# Side-chain replacements in a minibinder for a DUF4158 protein

The target is a DUF4158 domain-containing protein from Nostocales.

Target sequence: MFTRTELELLTLAQLKILCNRYGLRSTGRSAYKDNYITTLMAFPLLAIQQMENNKGLRIPSFANYENLSATLDEMNEPTTEQIALIRISMEGRRMQIPQRYQQEKLLHRYHAKNHLEQVITLLGMQ

Starting binder sequence: GEEEYLARMKALFKRAFALIRNGANYDQMRALVEEVVGTVKEFKAAYPGSDSLKAGQIMRLLTRIRAAHFHAYGDKFSEEQLEEFRQLFAQAD

Computed backbone of the complex, before any changes:
């Protein structure tokens, strides 16, 4: 957390570097330290206020959320044999049959399903 | 068996999405969530410590119902109401 006391100890050059690190620009004239200090102190609250007013990064509509959920259902569950092969793949083992590219295709589907589950979970943490 | 509880959870999942899609109010969602939580608690009492595939599917359906609920209503219900739902869902854990 940036406090005014901490930021007042920095030079104008150091404040400019800090703002640049986070992609922030002074809201006023660039020759004054206070414009950078104000920006660095204000941005966390501004970011949350923007989120609360549906500015910038937003949560999708329920209709689109429902489509994500339906996509997960369409991917279905792996079979017993697929679970076994996925476990072997995650152990780093190779088999003569099936071929490596076939084994990798199944593993990629498994990972894609898991990522979609995580997306759905995160969107429900609101 | 466990399959009966899974079927009940699948029906509740379908009902949850239909209710949300149609703009269900607080009372309707509370009644649904109580039924969901009640079903999970009943399942856990009937099959304590189960690690079956069906048990896993039941718990994933609970998680997905919870996620859909808070996604849809997290910015609509009051903070007090949202906390009540968190406590309700926690009973199934």
């Amino acid at each position: 957390m940036f406090t005014r006391t901490e930021l007042e100890l920095l030079t104008l050059a150091q404040l400019k570097i800090l703002c640049n690190r986070y992609g922030l620009r002074s809201t006023g004239r660039s020759a004054y330290k206070d414009n950078y200090i104000t920006t660095l102190m204000a941005f966390p609250l501004l970011a949350i206020q923007q989120m609360e007013n549906n500015k910038g990064l937003r949560i999708p509509s329920f209709a689109n959320y429902e489509n994500l959920s339906a996509t997960l259902d369409e991917m279905n569950e792996p079979t017993t044999e697929q679970i076994a092969l996925i476990r072997i793949s995650m152990e780093g083992r190779r088999m003569q049959i099936p071929q490596r590219y076939q084994q990798e295709k199944l593993l990629h589907r498994y990972h894609a399903k898991n990522h979609l589950e995580q997306v759905i979970t995160l969107l429900g943490m609101q | 068996g466990e399959e009966e509880y899974l079927a009940r959870m699948k029906a509740l999942f379908k009902r949850a999405f239909a209710l949300i899609r149609n703009g269900a109010n607080y009372d309707q969602m509370r009644a649904l969530v109580e039924e969901v939580v009640g079903t999970v608690k009943e399942f856990k009492a009937a099959y304590p410590g189960s690690d079956s595939l069906k048990a896993g599917q039941i718990m994933r359906l609970l998680t997905r119902i919870r996620a859909a609920h808070f996604h849809a209503y997290g910015d609509k219900f009051s903070e007090e109401q949202l906390e009540e739902f968190r406590q309700l869902f926690a009973q199934a854990d």

Each variant's structure and change in binding came from computer prediction, not from measurement.

## Helices 1 and 3 of the binder

The first replacement was histidine 71 to methionine, in binder helix 3. His71 lay against the target's Ile59, Pro60, Phe62 and Tyr65 and hydrogen-bonded to the backbone of Pro60 and Leu123. The variant was predicted to bind better than the starting design and became the reference, the design on which further replacements were built. Met71 gave up the hydrogen bonds and packed against Ile59, Pro60, Tyr65 and Leu123, while the binder's Arg60 gained a salt bridge to target Glu117. A flexible, nonpolar chain probably suited this hydrophobic patch better than a polar ring.

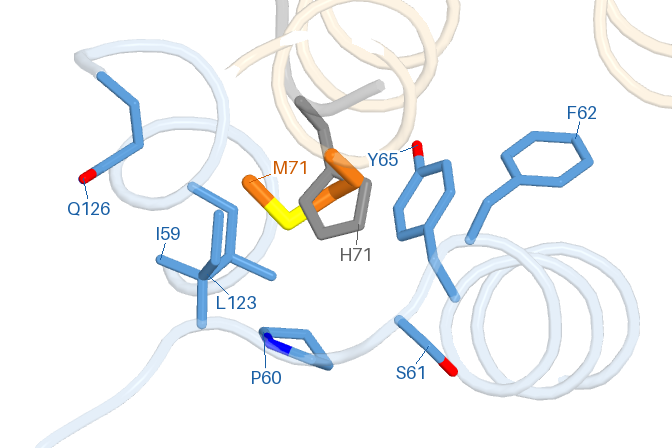
Histidine 71 (gray) to methionine (orange), with target residues in blue, including Ile59, Pro60, Tyr65 and Leu123. In every panel, a dashed line is a polar contact in that particular model; the description keeps to bonds found in a majority of the models.

Phenylalanine 17 to leucine altered a helix 1 residue that rested on the target's Phe62, Tyr65, Glu66 and Ser69. Versus the reference, this variant was expected to be the weaker binder. Leu17 kept only Phe62, suggesting that hydrophobicity could not substitute for the breadth of the ring.

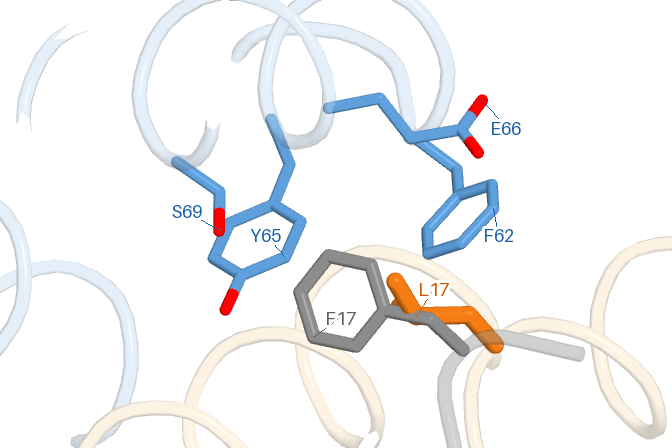
Phenylalanine 17 to leucine, with target Phe62, Tyr65, Glu66 and Ser69.

In helix 3, threonine 63 to alanine shortened a side chain that met the target's Ile120 and Thr121. Following this replacement, the modelled complex showed improved binding, and the variant became the reference. Ala63 only grazed those residues, but the binder's Phe70 now reached target Gly124. Trimming the branched side chain may have let the helix settle more comfortably.

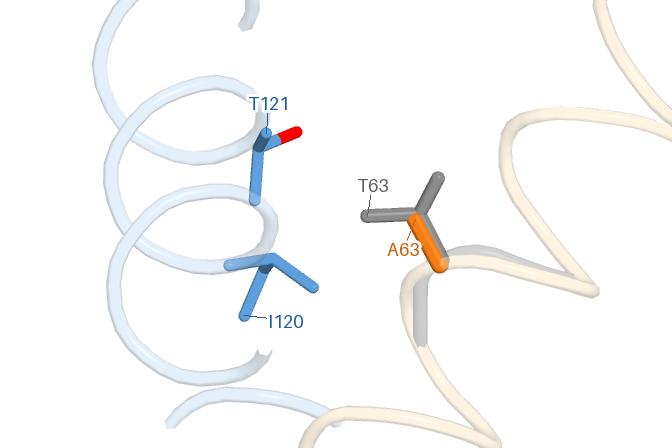
Threonine 63 to alanine, with target Ile120 and Thr121.

One turn along, alanine 67 to asparagine changed a residue nestled against the target's Tyr65, Ile120 and Leu123. On this prediction, the replacement would weaken binding. Asn67 touched Gly124 instead, and the binder's Arg60 lost its salt bridge to target Glu77. The larger, polar group apparently did not fit where the methyl had sat, and it was not kept.

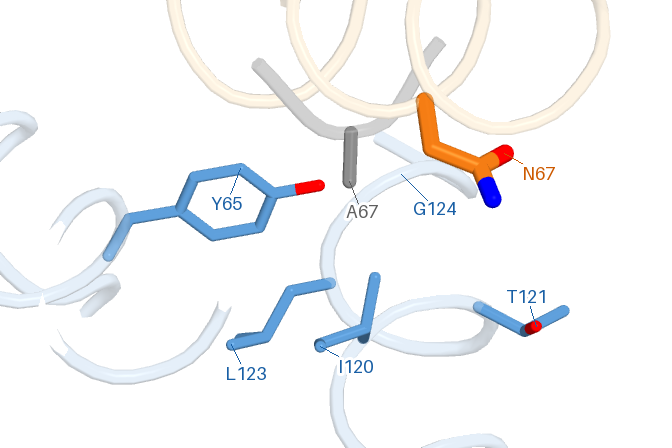
Alanine 67 to asparagine, with target Tyr65, Ile120, Leu123 and Gly124.

## Helix 4, helix 1 and a loop

Arginine 86 to lysine concerned helix 4, where the arginine hydrogen-bonded to the backbone of the target's last residue, Gln126. The predicted verdict was an impaired binder. Lys86 retained both the charge and the bond, although the binder's Phe70 left target Gly124. The contacts offered little explanation beyond that small loss.

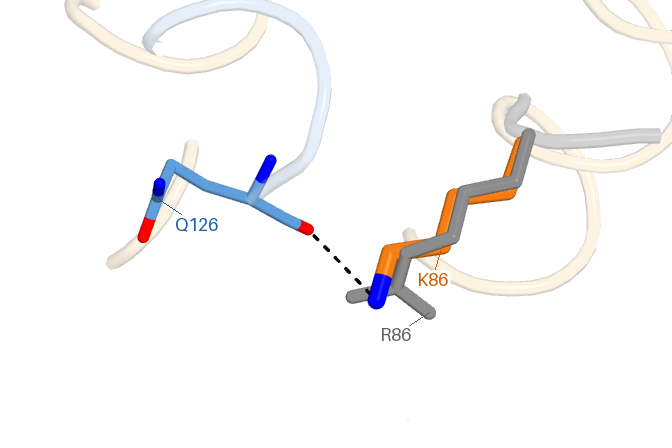
Arginine 86 to lysine, with target Gln126.

Phenylalanine 17 to isoleucine returned to the ring spanning the target's Phe62, Tyr65, Glu66 and Ser69. This variant was modelled as a worse binder than the reference. Like leucine, Ile17 reached only Phe62, and the binder's Phe70 also lost target Gly124. Neither aliphatic side chain seemed able to cover the surface that the ring did.

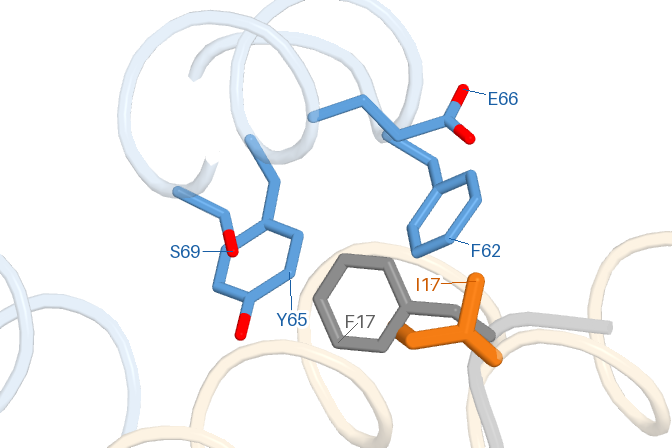
Phenylalanine 17 to isoleucine, with target Phe62, Tyr65, Glu66 and Ser69.

Aspartate 75 to threonine removed a charge from a binder loop position that had no consistent contact with the target. Versus the reference, the variant was predicted to be about equally good, and it was not carried forward. Thr75 merely brushed target Asn54, so the position was probably too peripheral for this change to matter.

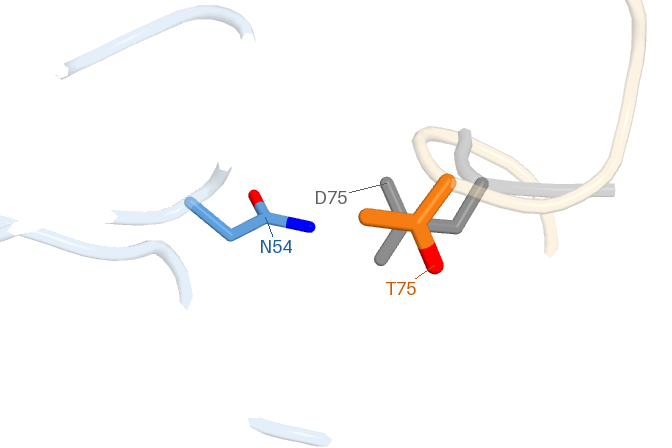
Aspartate 75 to threonine, with target Asn54.

## Along helix 3

Alanine 72 to valine enlarged a residue in contact with the target's Phe62. Following the replacement, computed binding was impaired. Val72 still met Phe62, and the binder's Arg21 now did too, but binder Phe70 lost target Gly124 and binder Arg86 lost its hydrogen bond to target Gln126. The extra bulk may have nudged the binder away from the end of the target chain.

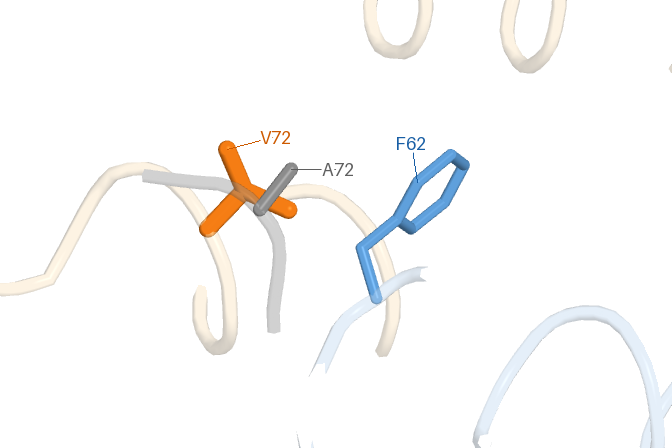
Alanine 72 to valine, with target Phe62.

Arginine 60 to histidine replaced a side chain that formed salt bridges with the target's Glu77 and Glu117. According to the prediction, this would make binding weaker. His60 packed against target Leu72, Glu117 and Ile120 but formed neither bridge. Being shorter and mostly uncharged, histidine was probably a poor partner for the glutamates.

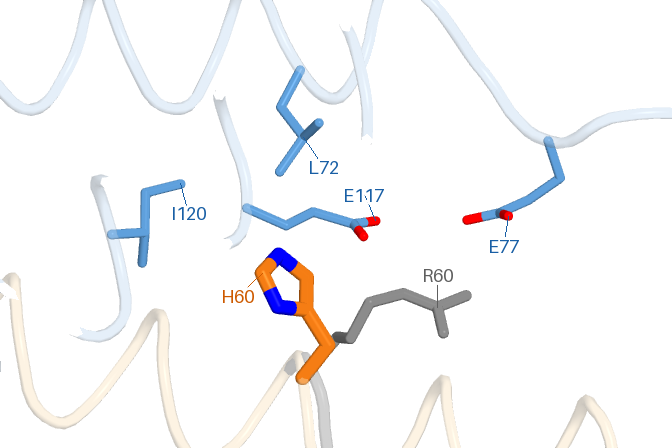
Arginine 60 to histidine, with target Leu72, Glu77, Glu117 and Ile120.

Methionine 71 to phenylalanine put a ring where the methionine touched the target's Ile59, Pro60, Tyr65 and Leu123. The computed verdict was a severely impaired binder. Phe71 kept those partners and added Ser61 and Phe62. Farther along the helix, however, binder Arg60 no longer packed on target Glu117, and binder Arg64 lost both its contact with target Ile120 and its backbone hydrogen bond to Tyr65. The rigid ring likely gained its local contacts at the expense of the whole helix's fit.

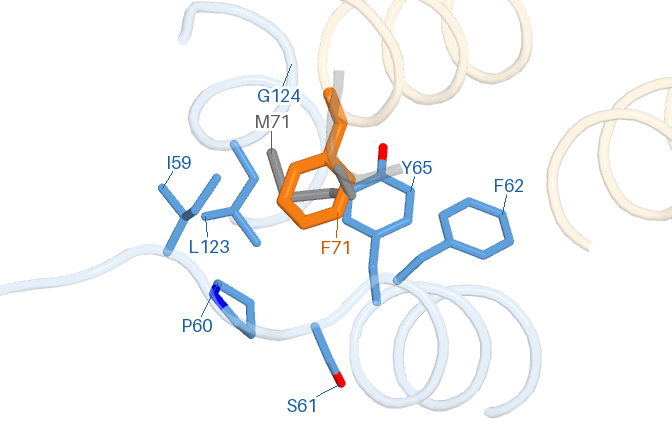
Methionine 71 to phenylalanine, with target Ile59, Pro60, Ser61, Phe62, Tyr65 and Leu123.

Alanine 68 to isoleucine changed a residue lying against the target's Tyr65. The variant was predicted to be a far worse binder than the reference. No reliable bound arrangement emerged, so its contacts could not be read. A plausible inference was that the helix approached Tyr65 too closely to admit a larger side chain.

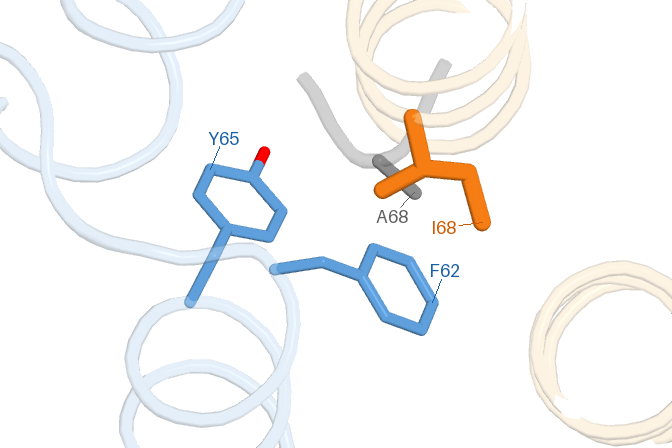
Alanine 68 to isoleucine, with target Phe62 and Tyr65.

## Facing the target's Tyr65, Ser69 and Asp73

In helix 1, phenylalanine 13 to glutamate placed a charge where the ring had only skimmed the target's Ser69 and Asp73. Versus the reference, this variant was expected to bind more weakly. Glu13 hydrogen-bonded to Ser69 but brought its negative charge close to Asp73, and the repulsion probably outweighed the new bond.

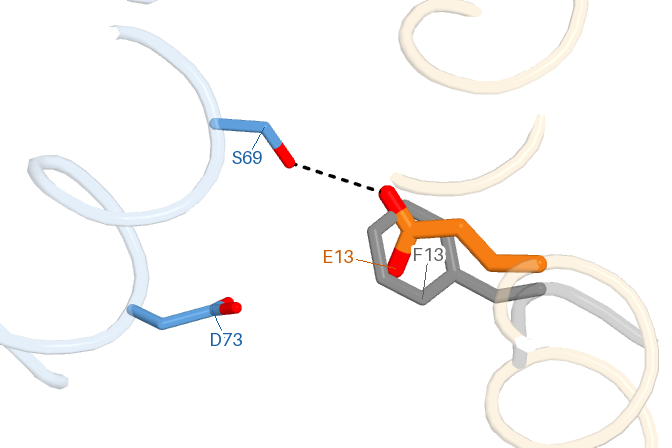
Phenylalanine 13 to glutamate, with target Ser69 and Asp73.

Alanine 68 to phenylalanine revisited the methyl group resting on the target's Tyr65. Following this replacement, the model showed greatly impaired binding. As with isoleucine, the binder could not be placed with confidence. A branched chain and a flat ring had fared alike, which pointed to size as the obstacle.

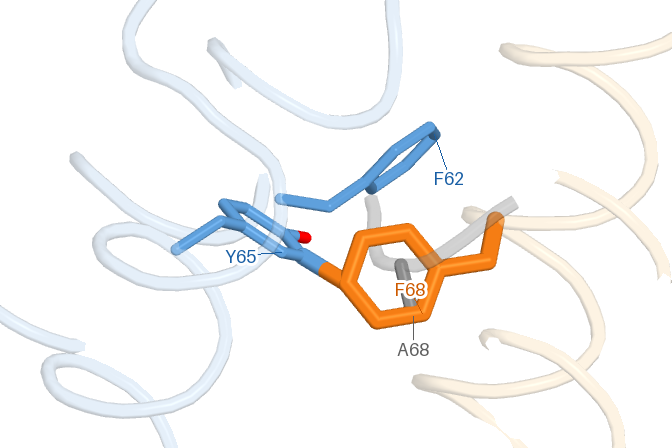
Alanine 68 to phenylalanine, with target Phe62 and Tyr65.

Phenylalanine 13 to lysine again exchanged the ring at the margin of the target's Ser69 and Asp73. On this prediction, the replacement would strengthen binding, and the variant became the reference. Lys13 formed a salt bridge with Asp73. Opposite charges had given opposite outcomes here, making electrostatic complementarity the likely reason.

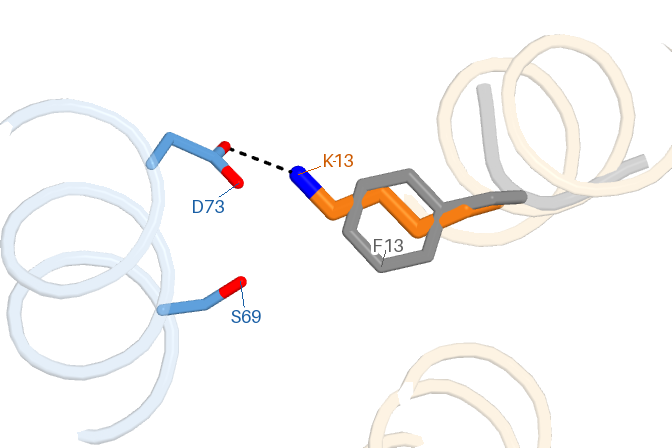
Phenylalanine 13 to lysine, with target Ser69 and Asp73.

## Helix 3 near the target's Leu123 and Gly124

Arginine 66 to leucine replaced a side chain that lay against the target's Gly124 and hydrogen-bonded to its backbone. The predicted verdict was a much poorer binder. Leu66 found no lasting partner. The binder's Ala67 also lost target Leu123, and its Ala68 and Ala72 lost target Phe62. The arginine had probably tethered this stretch of helix, a job for which leucine lacked both the reach and a hydrogen-bond donor.

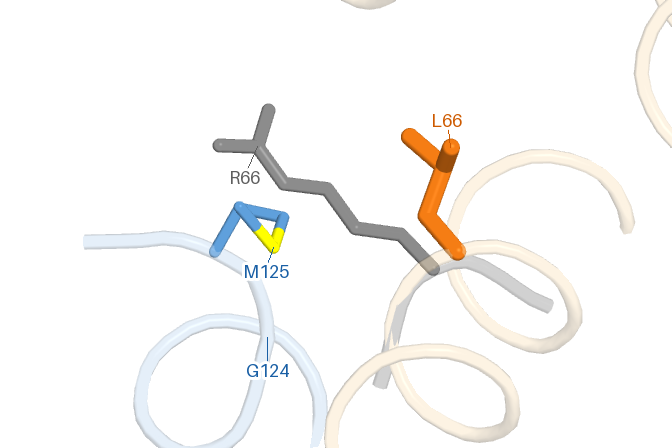
Arginine 66 to leucine, with target Gly124 and Met125.

Alanine 67 to tyrosine enlarged a residue that, in the current reference, touched the target's Tyr65 and Leu123. The variant was modelled as a far worse binder. Tyr67 kept both partners, added Gly124 and hydrogen-bonded to the Leu123 backbone, and a few new contacts appeared elsewhere. Yet the same interactions vanished as with asparagine: binder Leu53 with target Ile83, binder Arg60 with target Glu77, and the backbone of binder Arg64 with target Tyr65. Both larger residues seemed to dislodge the helix.

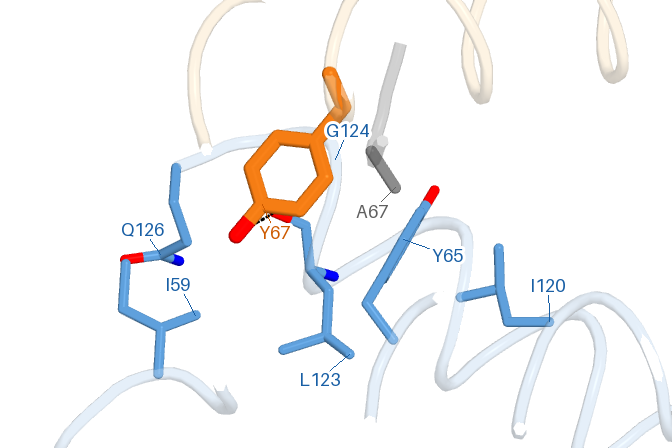
Alanine 67 to tyrosine, with target Tyr65, Leu123 and Gly124.

Methionine 71 to histidine restored the original residue in place of the chain packed against the target's Ile59, Pro60, Tyr65 and Leu123. Versus the reference, this variant was predicted to be much the weaker binder. His71 regained its hydrogen bond to the Pro60 backbone. As with phenylalanine, though, binder Arg60 stopped packing on target Glu117 and binder Arg64 lost its backbone bond to target Tyr65, from which binder Phe17 also parted. Polar or not, a ring appeared to fit this site less well than pliable methionine.

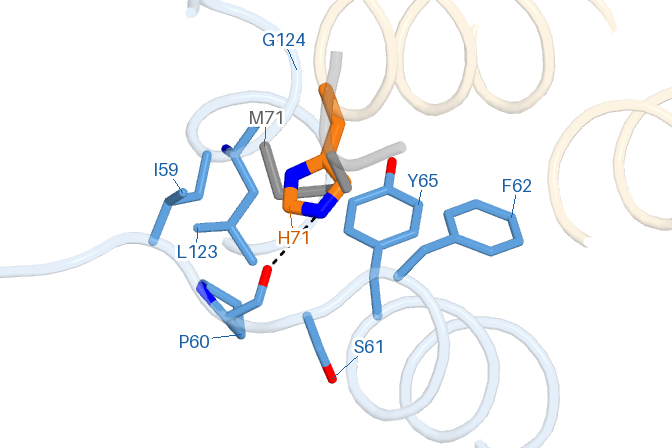
Methionine 71 to histidine, with target Ile59, Pro60, Tyr65 and Leu123.

## The interface as a whole

The best design carried histidine 71 to methionine, threonine 63 to alanine and phenylalanine 13 to lysine. It was predicted to bind far better than the starting design, with a confidently modelled interface.

Final binder sequence: GEEEYLARMKALKKRAFALIRNGANYDQMRALVEEVVGTVKEFKAAYPGSDSLKAGQIMRLLARIRAAHFMAYGDKFSEEQLEEFRQLFAQAD

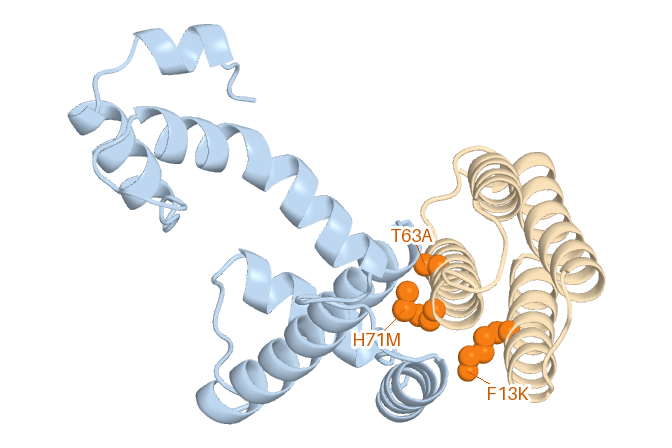
The whole final complex, with the target in pale blue, the binder in pale orange and the side chains that differ from the start as orange spheres.

Against the target's hydrophobic surface, the predictions favored a flexible methionine at binder position 71, beside target Ile59, Pro60, Tyr65 and Leu123, and a broad phenylalanine ring at binder position 17, across target Phe62 and Tyr65. Where helix 3 ran close to the target, they favored alanine at binder positions 63, 67, 68 and 72, with the heaviest penalties for bulk at 67 and 68.

The target's acidic residues called for long, positive side chains: binder Lys13 for Asp73, and binder Arg60 for Glu77 and Glu117. The binder's Arg21 and Arg64 also formed salt bridges, with target Glu66 and Asp73 respectively, but were never varied. At the end of the target chain, arginine was preferred at binder positions 66 and 86, bonding to the backbone of Gly124 and Gln126.

The predictions argued against a negative charge near target Asp73, leucine or isoleucine at binder position 17, a ring at 71 and the loss of the hydrogen-bonding arginine at 66. They also disfavored larger side chains that added local contacts while disturbing the fit of helix 3.